Editing a nanobody against an AsnC family regulator

The target is an AsnC family transcriptional regulator from Bacillota, possibly a single domain of it: MSCYFEIETKPDNLSQVTDILYKNDTVTQIYRVTGRDKLHVHAVASSSDEMELFLHNVIDTLPGIVSCSCNTILSRIKDIKGLRL

The starting binder is a nanobody, numbered sequentially along its chain: QVQLVESGGGLVQAGGSLRLSCAASGSIAGFFTTGWYRQAPGKQRELVAAISSSGKLYYADSVKGRFTLSRDNAKNTVYLQMNSLKPEDTAVYYCNVWAYHRYWGQGTQVTVSS

Folding the sequences together gives this model.
């Protein structure tokens, strides 16, 4: 099960929130995007129950969150195949 | 938009009981999971109990066996029955719901005196 989060933090909490999410194994991708202290976050769990526990234990305990939304990813129509940098 | 109203907080002596309610109003299509959280002064907000979309219950170790979470889908209300209360349970208790957006209640104060 894959979810896509849009997270806006207070300015002072962006680095702390980023660090917490970076260290979590359920989180697979984190993007800093345009807008004030806004992150787009992808997460993958083995079940809906596991994803909901991630919401409650991790997302809902993040410091300094201004807003947060979640969409379930229904399918990957075109996906990242690996980046060569 | 979803609005959450917590109630049932108050002052109680140690060993006592309280029942918290979290009533949801407005459009809650896609409502999947609900949690109760608490935050004591100077501490981080912590998960107390949650109910999954499949009805599975989760409790923090510190409240397991003392607190019971239940849901009345007909009333869009979630309850937290708190028994054998301890002074360390003193906090502001918040409920949330996840739909497309996350919504928080305003919080209700629970104070447990020794």
């Amino acid at each position: 099960m894959s979810c896509y989060f849009e997270i806006e933090t207070k300015p002072d909490n962006l680095s702390q929130v980023t660090d917490i999410l970076y260290k979590n194994d359920t989180v697979t991708q984190i993007y800093r995007v345009t807008g004030r202290d806004k992150l787009h976050v992808h997460a993958v769990a083995s079940s809906s129950d596991e994803m909901e526990l991630f919401l409650h234990n991790v997302i809902d305990t993040l410091p300094g969150i201004v807003s947060c939304s979640c969409n379930t990813i229904l399918s990957r129509i075109k996906d990242i195949k690996g980046l060569r940098l | 938009q979803v609005q959450l109203v917590e109630s049932g907080g108050g002052l109680v002596q140690a060993g006592g009981s309280l029942r918290l309610s979290c009533a949801a109003s407005g459009s809650i299509a896609g409502f999947f999971t609900t949690g109760w959280y608490r935050q004591a002064p100077g501490k981080q907000r912590e998960l107390v109990a949650a109910i999954s979309s499949s009805g599975k219950l989760y409790y923090a170790d510190s409240v397991k066996g003392r607190f019971t979470l239940s849901r009345d889908n007909a009333k869009n209300t979630v309850y937290l029955q708190m028994n054998s209360l301890k002074p360390e349970d003193t906090a502001v208790y918040y409920c949330n719901v996840w739909a497309y957006h996350r919504y928080w209640g305003q919080g209700t104060q629970v104070t447990v005196s020794s």

All structures and effects on binding described here are computed, not measured.

1. Do Phe32Tyr in CDR1 and Tyr100Phe in CDR3 make for a stronger binder, a weaker one, or no change? Essentially no change is predicted. One edit adds a hydroxyl and the other removes one, but neither design can be placed reliably on the target, so there are no contacts to compare. The starting design remains the baseline.

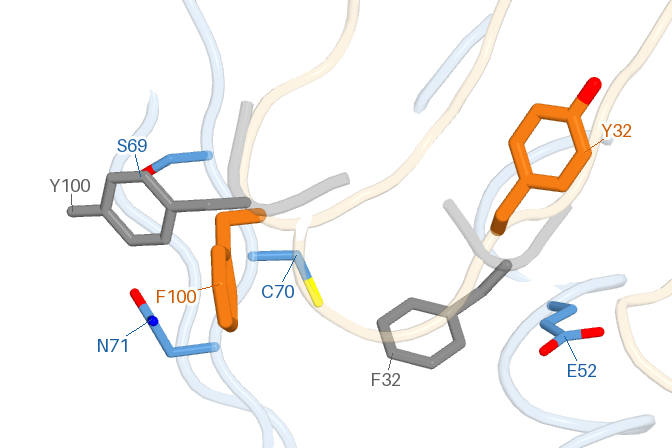
Phe32Tyr and Tyr100Phe near target Glu52 and Ser69 to Asn71, with old side chains gray, new ones orange and target residues blue. These views use one predicted model apiece and draw its polar contacts as dashes; the description keeps to bonds found in a majority of the models.

2. What effect does Ser52Leu in CDR2 have on binding? A strongly favourable one, as modelled. The binder now takes up a definite position, with Leu52 against the target's helical residues Asp49, Glu52 and Leu53. Leucine offers a greasy surface that serine lacks, and probably anchors the loop against the target's leucine and the carbon stems of the two acids. This becomes the baseline.

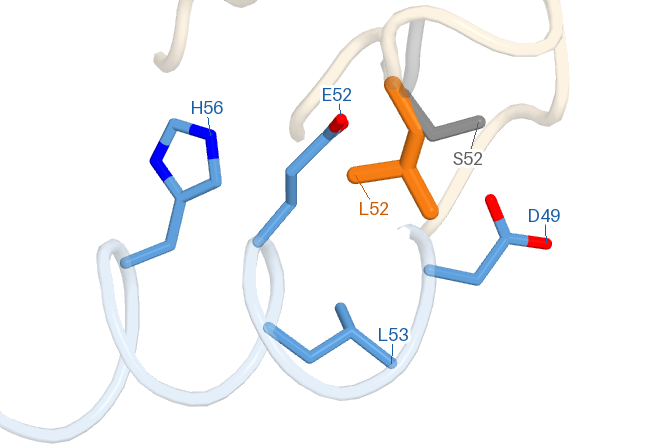
Ser52Leu with target Asp49, Glu52, Leu53 and His56.

3. Would the nanobody bind better or worse after Gly35Gln in CDR1 and Ser53His in CDR2? Worse, by prediction. In the baseline, Gly35 grazes the target's His56, while Ser53 hydrogen-bonds to the target's Glu52 through both backbone and side chain. The variant has no dependable placement. Either larger residue could crowd the helix, and we keep neither.

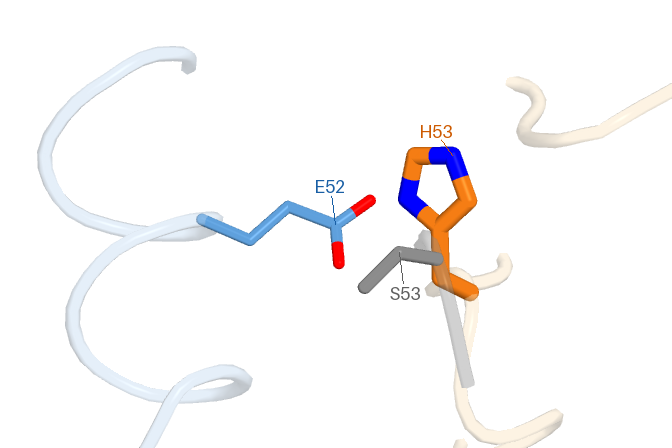
Ser53His with target Glu52.

4. Would a variant with Ser53Val and, in CDR3, Trp98Arg bind less well than the baseline? Yes, it is expected to bind far less well. Trp98 lies against the target's Leu55, Ile59, Asp60 and Cys68 to Cys70, and hydrogen-bonds to Asp60. Arginine plausibly suits this largely nonpolar patch poorly, while valine lacks the hydroxyl that Ser53 offers the target's Glu52. The complex becomes uncertain, and both edits are dropped.

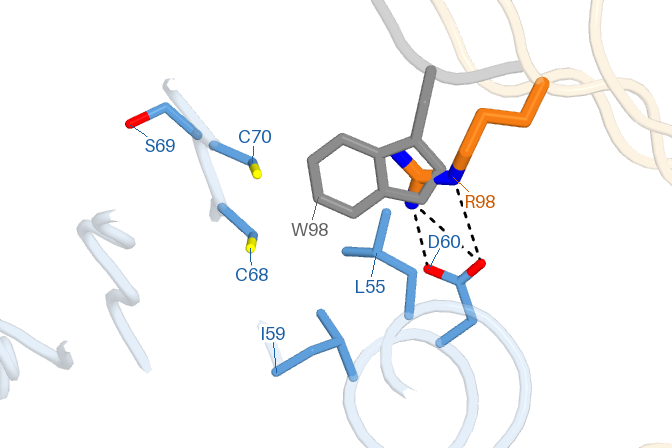
Trp98Arg with target Leu55, Ile59, Asp60 and Cys68 to Cys70.

5. If Ser53Val went in with Trp98Tyr, would the complex be more or less stable? Less stable, the prediction says, and again without a settled arrangement. The loss is smaller than in round 4, which differs only at position 98, suggesting that an aromatic ring suits this patch better than a charge. Either edit could cause the remaining deficit, so the baseline stands.

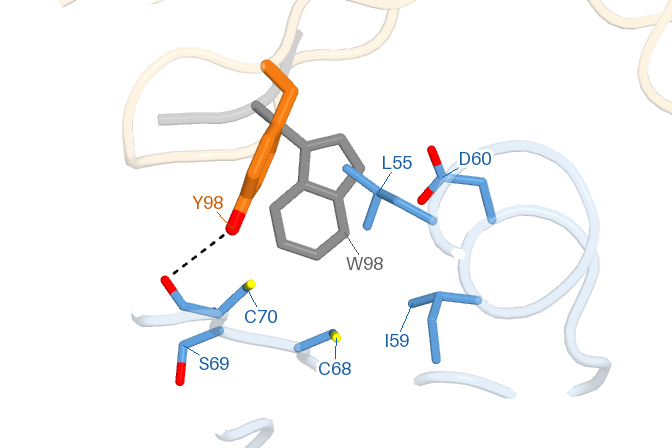
Trp98Tyr with target Leu55, Ile59, Asp60 and Cys68 to Cys70.

6. Where do Leu52Ile and Tyr100Met belong: stronger, weaker or unchanged? Among the predicted weaker binders. Isoleucine, branching closer to the backbone, still meets the target's Asp49 and Glu52 but misses Leu53. Met100 keeps the backbone hydrogen bond to the target's Cys70 and the contact with Asn71, but gives up tyrosine's packing against Ser69 and Cys70. We cannot apportion the loss, and neither edit stays.

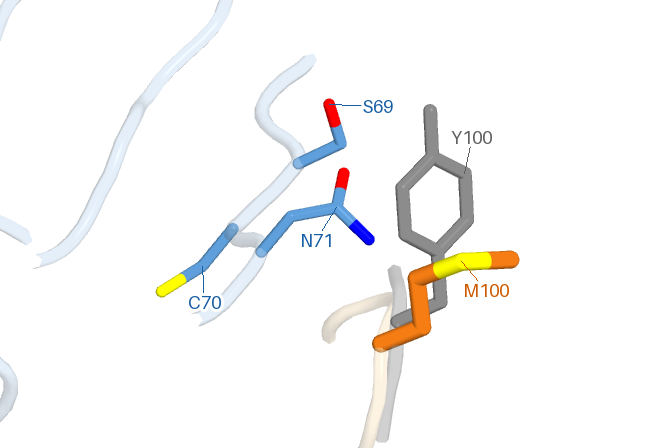
Tyr100Met with target Ser69, Cys70 and Asn71.

7. How would we characterise the effect of Asn96Lys in CDR3? Very unfavourable for computed binding. Asn96 hydrogen-bonds to the target's Asp60, so lysine might seem a natural partner, yet the variant finds no reliable fit. The binder's Tyr37, Trp98 and Arg102 already surround that acid, probably leaving little room for a long, charged chain. Asn96 stays.

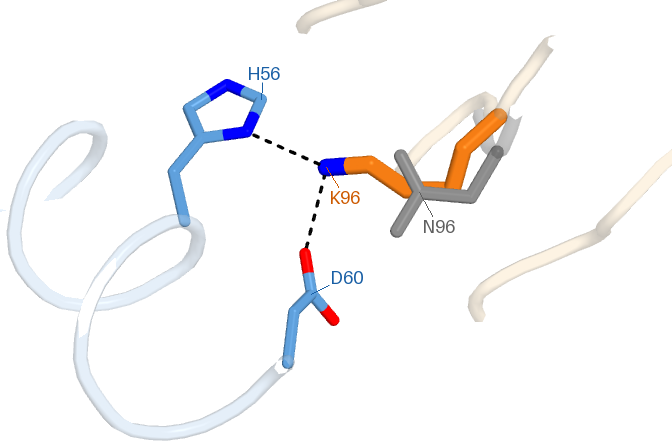
Asn96Lys with target His56 and Asp60.

8. Is binding better or worse with Thr33Lys in CDR1 and Ala99Ser in CDR3? Much worse, in the calculation. Thr33 rests against the target's His56 and hydrogen-bonds to it, whereas Ala99 only brushes the target's Cys70. With both replaced, the binder's position is unclear. Losing the compact threonine seems the likelier cause, though the pairing leaves that unproven. Both are discarded.

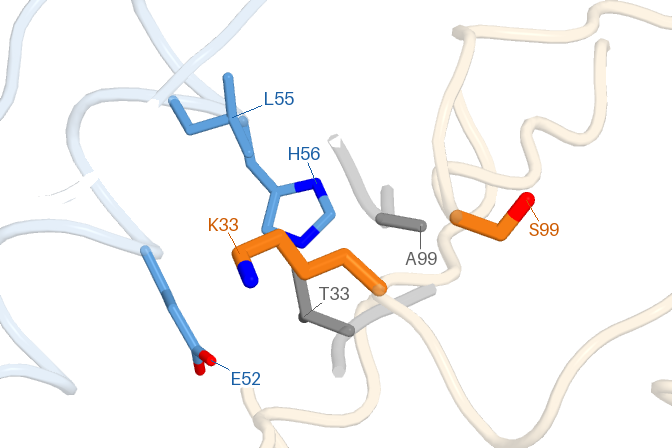
Thr33Lys and Ala99Ser with target Glu52, Leu55 and His56.

9. Would Tyr100Gln and Arg102Gln, both in CDR3, leave the nanobody binding less well? No, it is predicted to bind better. Gln100 sheds tyrosine's packing against the target's Ser69 and Cys70, but keeps the backbone bond to Cys70 and adds a hydrogen bond to Asn71. Position 102 trades a salt bridge with the target's Asp60 for a hydrogen bond, and gains packing and a backbone-to-backbone bond with Cys68. The binder's His101 now meets the target's Ser69 too. Together, the edits seem to let CDR3 pair more fully with the target's strand, and they enter the baseline.

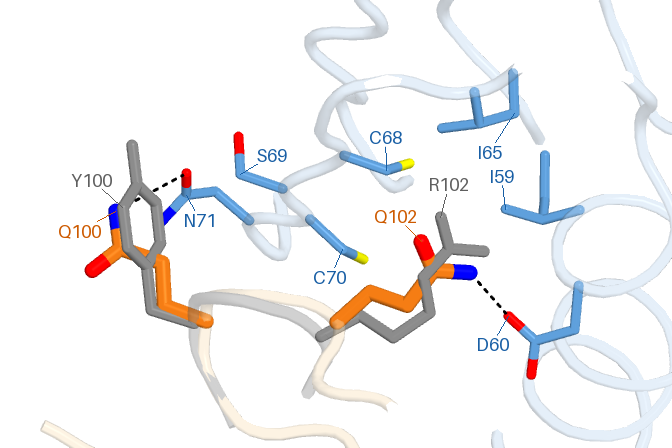
Tyr100Gln and Arg102Gln with target Ile59, Asp60, Ile65 and Cys68 to Asn71.

10. With Phe32Gln, is the complex more or less stable? About equally stable, as computed. Phe32 leans on the target's Glu52 and Leu55, while glutamine makes no lasting contact. The neighbouring Thr33 picks up contact with that Glu52, which may compensate. The ring appears dispensable, but with nothing gained the baseline keeps it.

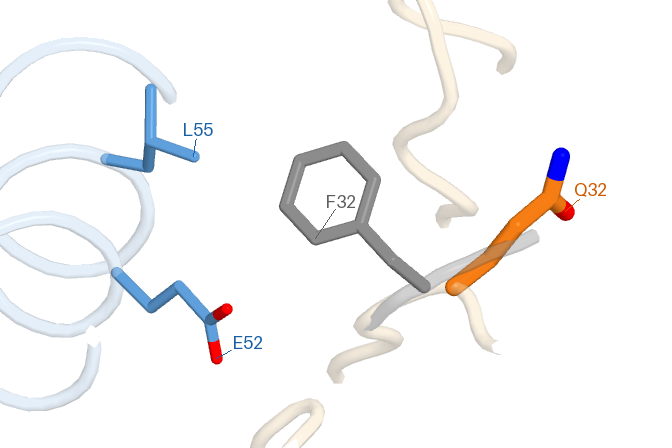
Phe32Gln with target Glu52 and Leu55.

11. Does Gly35Ile give a stronger binder, a weaker one, or no change? A far weaker one is expected. Glycine's light contact with the target's His56 gives way to an unresolved complex. A branched side chain probably takes space that the histidine needs, so we retain glycine.

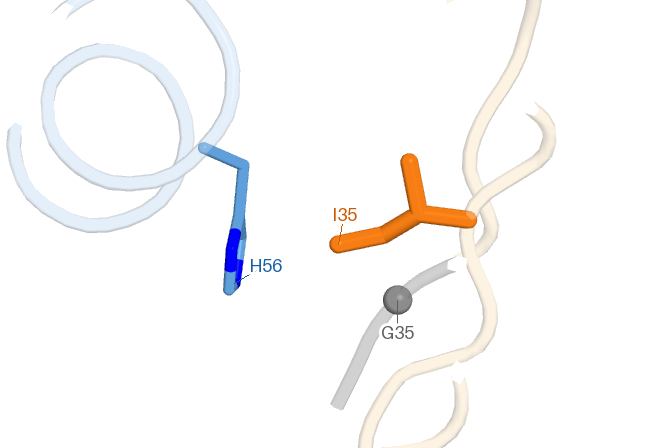
Gly35Ile with target His56.

12. What does Gly35Lys do to binding? It is modelled as highly unfavourable. Lysine does reach the target, touching and hydrogen-bonding to His56 and forming a salt bridge with Asp60. But the binder's Thr33 and Tyr37 both lose their hydrogen bonds to His56, with Thr33 turning to Glu52, and Tyr37 stops packing against Asp60. The new contacts apparently displace a better network, and the edit is rejected.

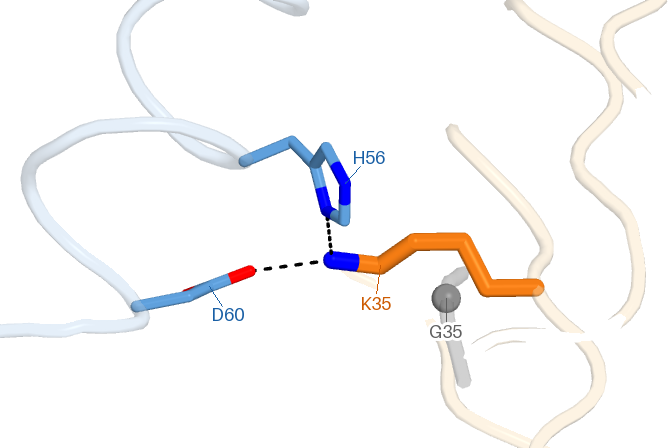
Gly35Lys with target His56 and Asp60.

13. Would binding be better or worse after Gly35Phe and, in CDR2, Tyr58Trp? Far worse, by prediction, with no trustworthy placement. Tyr58 normally sits against the target's Leu53, and tryptophan may fit differently there. Rounds 11 and 12, however, suggest that bulk at position 35, beside the target's His56, could alone explain the loss. The baseline is unchanged.

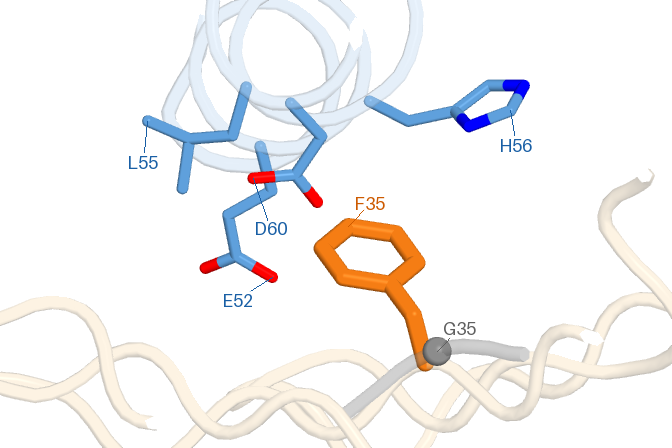
Gly35Phe with target Glu52, Leu55, His56 and Asp60.

14. Would a variant with Thr34Ser in CDR1 and His101Gln in CDR3 bind less well than the baseline? No, better binding is predicted. Position 34 skims the target's His56 before and after losing its methyl group, and position 101 lies against the target's Ser69 as either residue. These contacts do not explain the gain or say which edit earns it. Both carry forward.

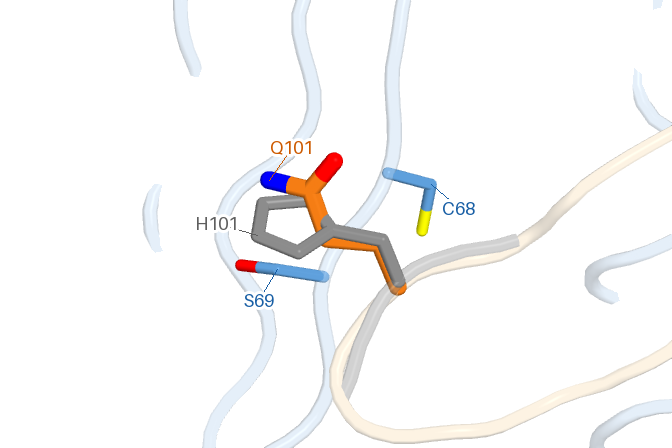
His101Gln with target Cys68 and Ser69.

15. If Lys56Arg and Leu57Ile went into CDR2, would the complex be more or less stable? Its computed stability is about the same. Lys56 forms a salt bridge with the target's Asp49, whereas arginine here only glances off Asp49 and Leu53. Position 57 has no consistent target contact either way. The bridge seems to contribute little, and neither edit is adopted.

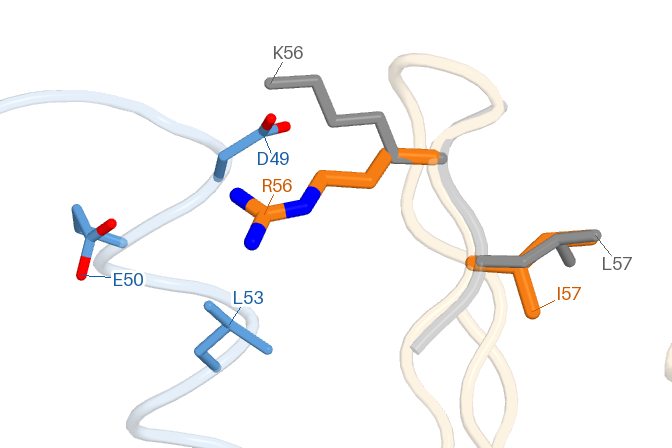
Lys56Arg and Leu57Ile with target Asp49, Glu50 and Leu53.

16. Is Lys56Arg alone a gain, a loss or no change? No appreciable change is expected. This time arginine preserves the salt bridge with the target's Asp49, so either positive side chain appears to serve. Lysine remains in the baseline.

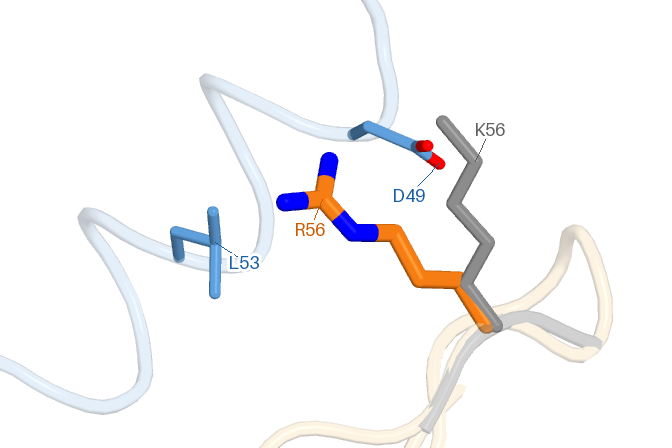
Lys56Arg with target Asp49 and Leu53.

17. How do Leu52Ser and Gln100Tyr, which restore two starting residues, affect binding? Very unfavourably, as modelled, and the binder's placement is lost. Leu52 had covered the target's Asp49, Glu52 and Leu53, while Gln100 lay along Cys70 and Asn71. Since tyrosine at 100 allowed a defined complex in round 2, removing leucine is probably the main cause. Neither edit is kept.

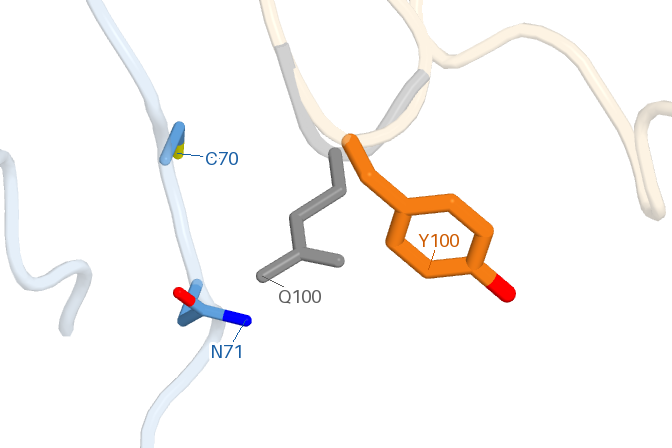
Gln100Tyr with target Cys70 and Asn71, the variant overlaid on the baseline's pose.

The best design comes from round 14 and carries Thr34Ser, Ser52Leu, Tyr100Gln, His101Gln and Arg102Gln. It is predicted to bind far better than the start, with moderate confidence in its interface: QVQLVESGGGLVQAGGSLRLSCAASGSIAGFFTSGWYRQAPGKQRELVAAILSSGKLYYADSVKGRFTLSRDNAKNTVYLQMNSLKPEDTAVYYCNVWAQQQYWGQGTQVTVSS

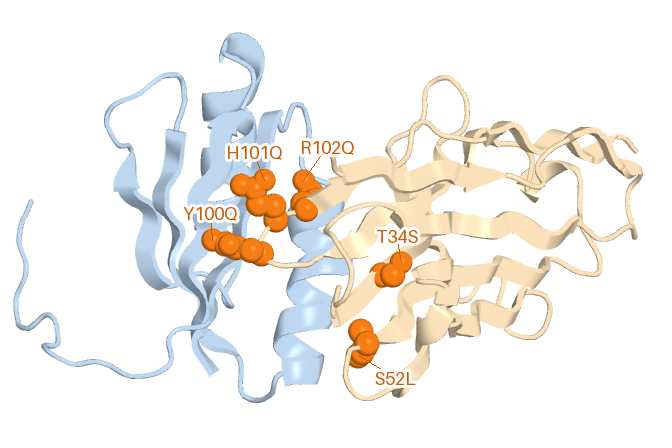
The final complex, with the target pale blue, the binder pale orange and side chains that differ from the start as orange spheres.

What, then, does this target want from a binder? Against its helix around Asp49, Glu52 and Leu53, the predictions favour leucine at binder position 52, the clearest single gain, and probably a small hydrogen-bonding serine at 53. The target's His56 and Asp60 appear to suit the binder's polar network of Thr33, Tyr37 and Asn96, with glycine at 35 leaving room. The nonpolar patch between helix and strand seems to want a large aromatic, Trp98. Along the target's Cys68 to Asn71, the favoured CDR3 has glutamines at 100 to 102, with backbone bonds from 100 and 102, although these residues are only tested in pairs of edits. Positions 32, 56 and 57 look more tolerant. The predictions argue against bulk at 35, a return to serine at 52, and long positive side chains at 35, 96 or 98, however inviting the target's nearby Asp60 looks.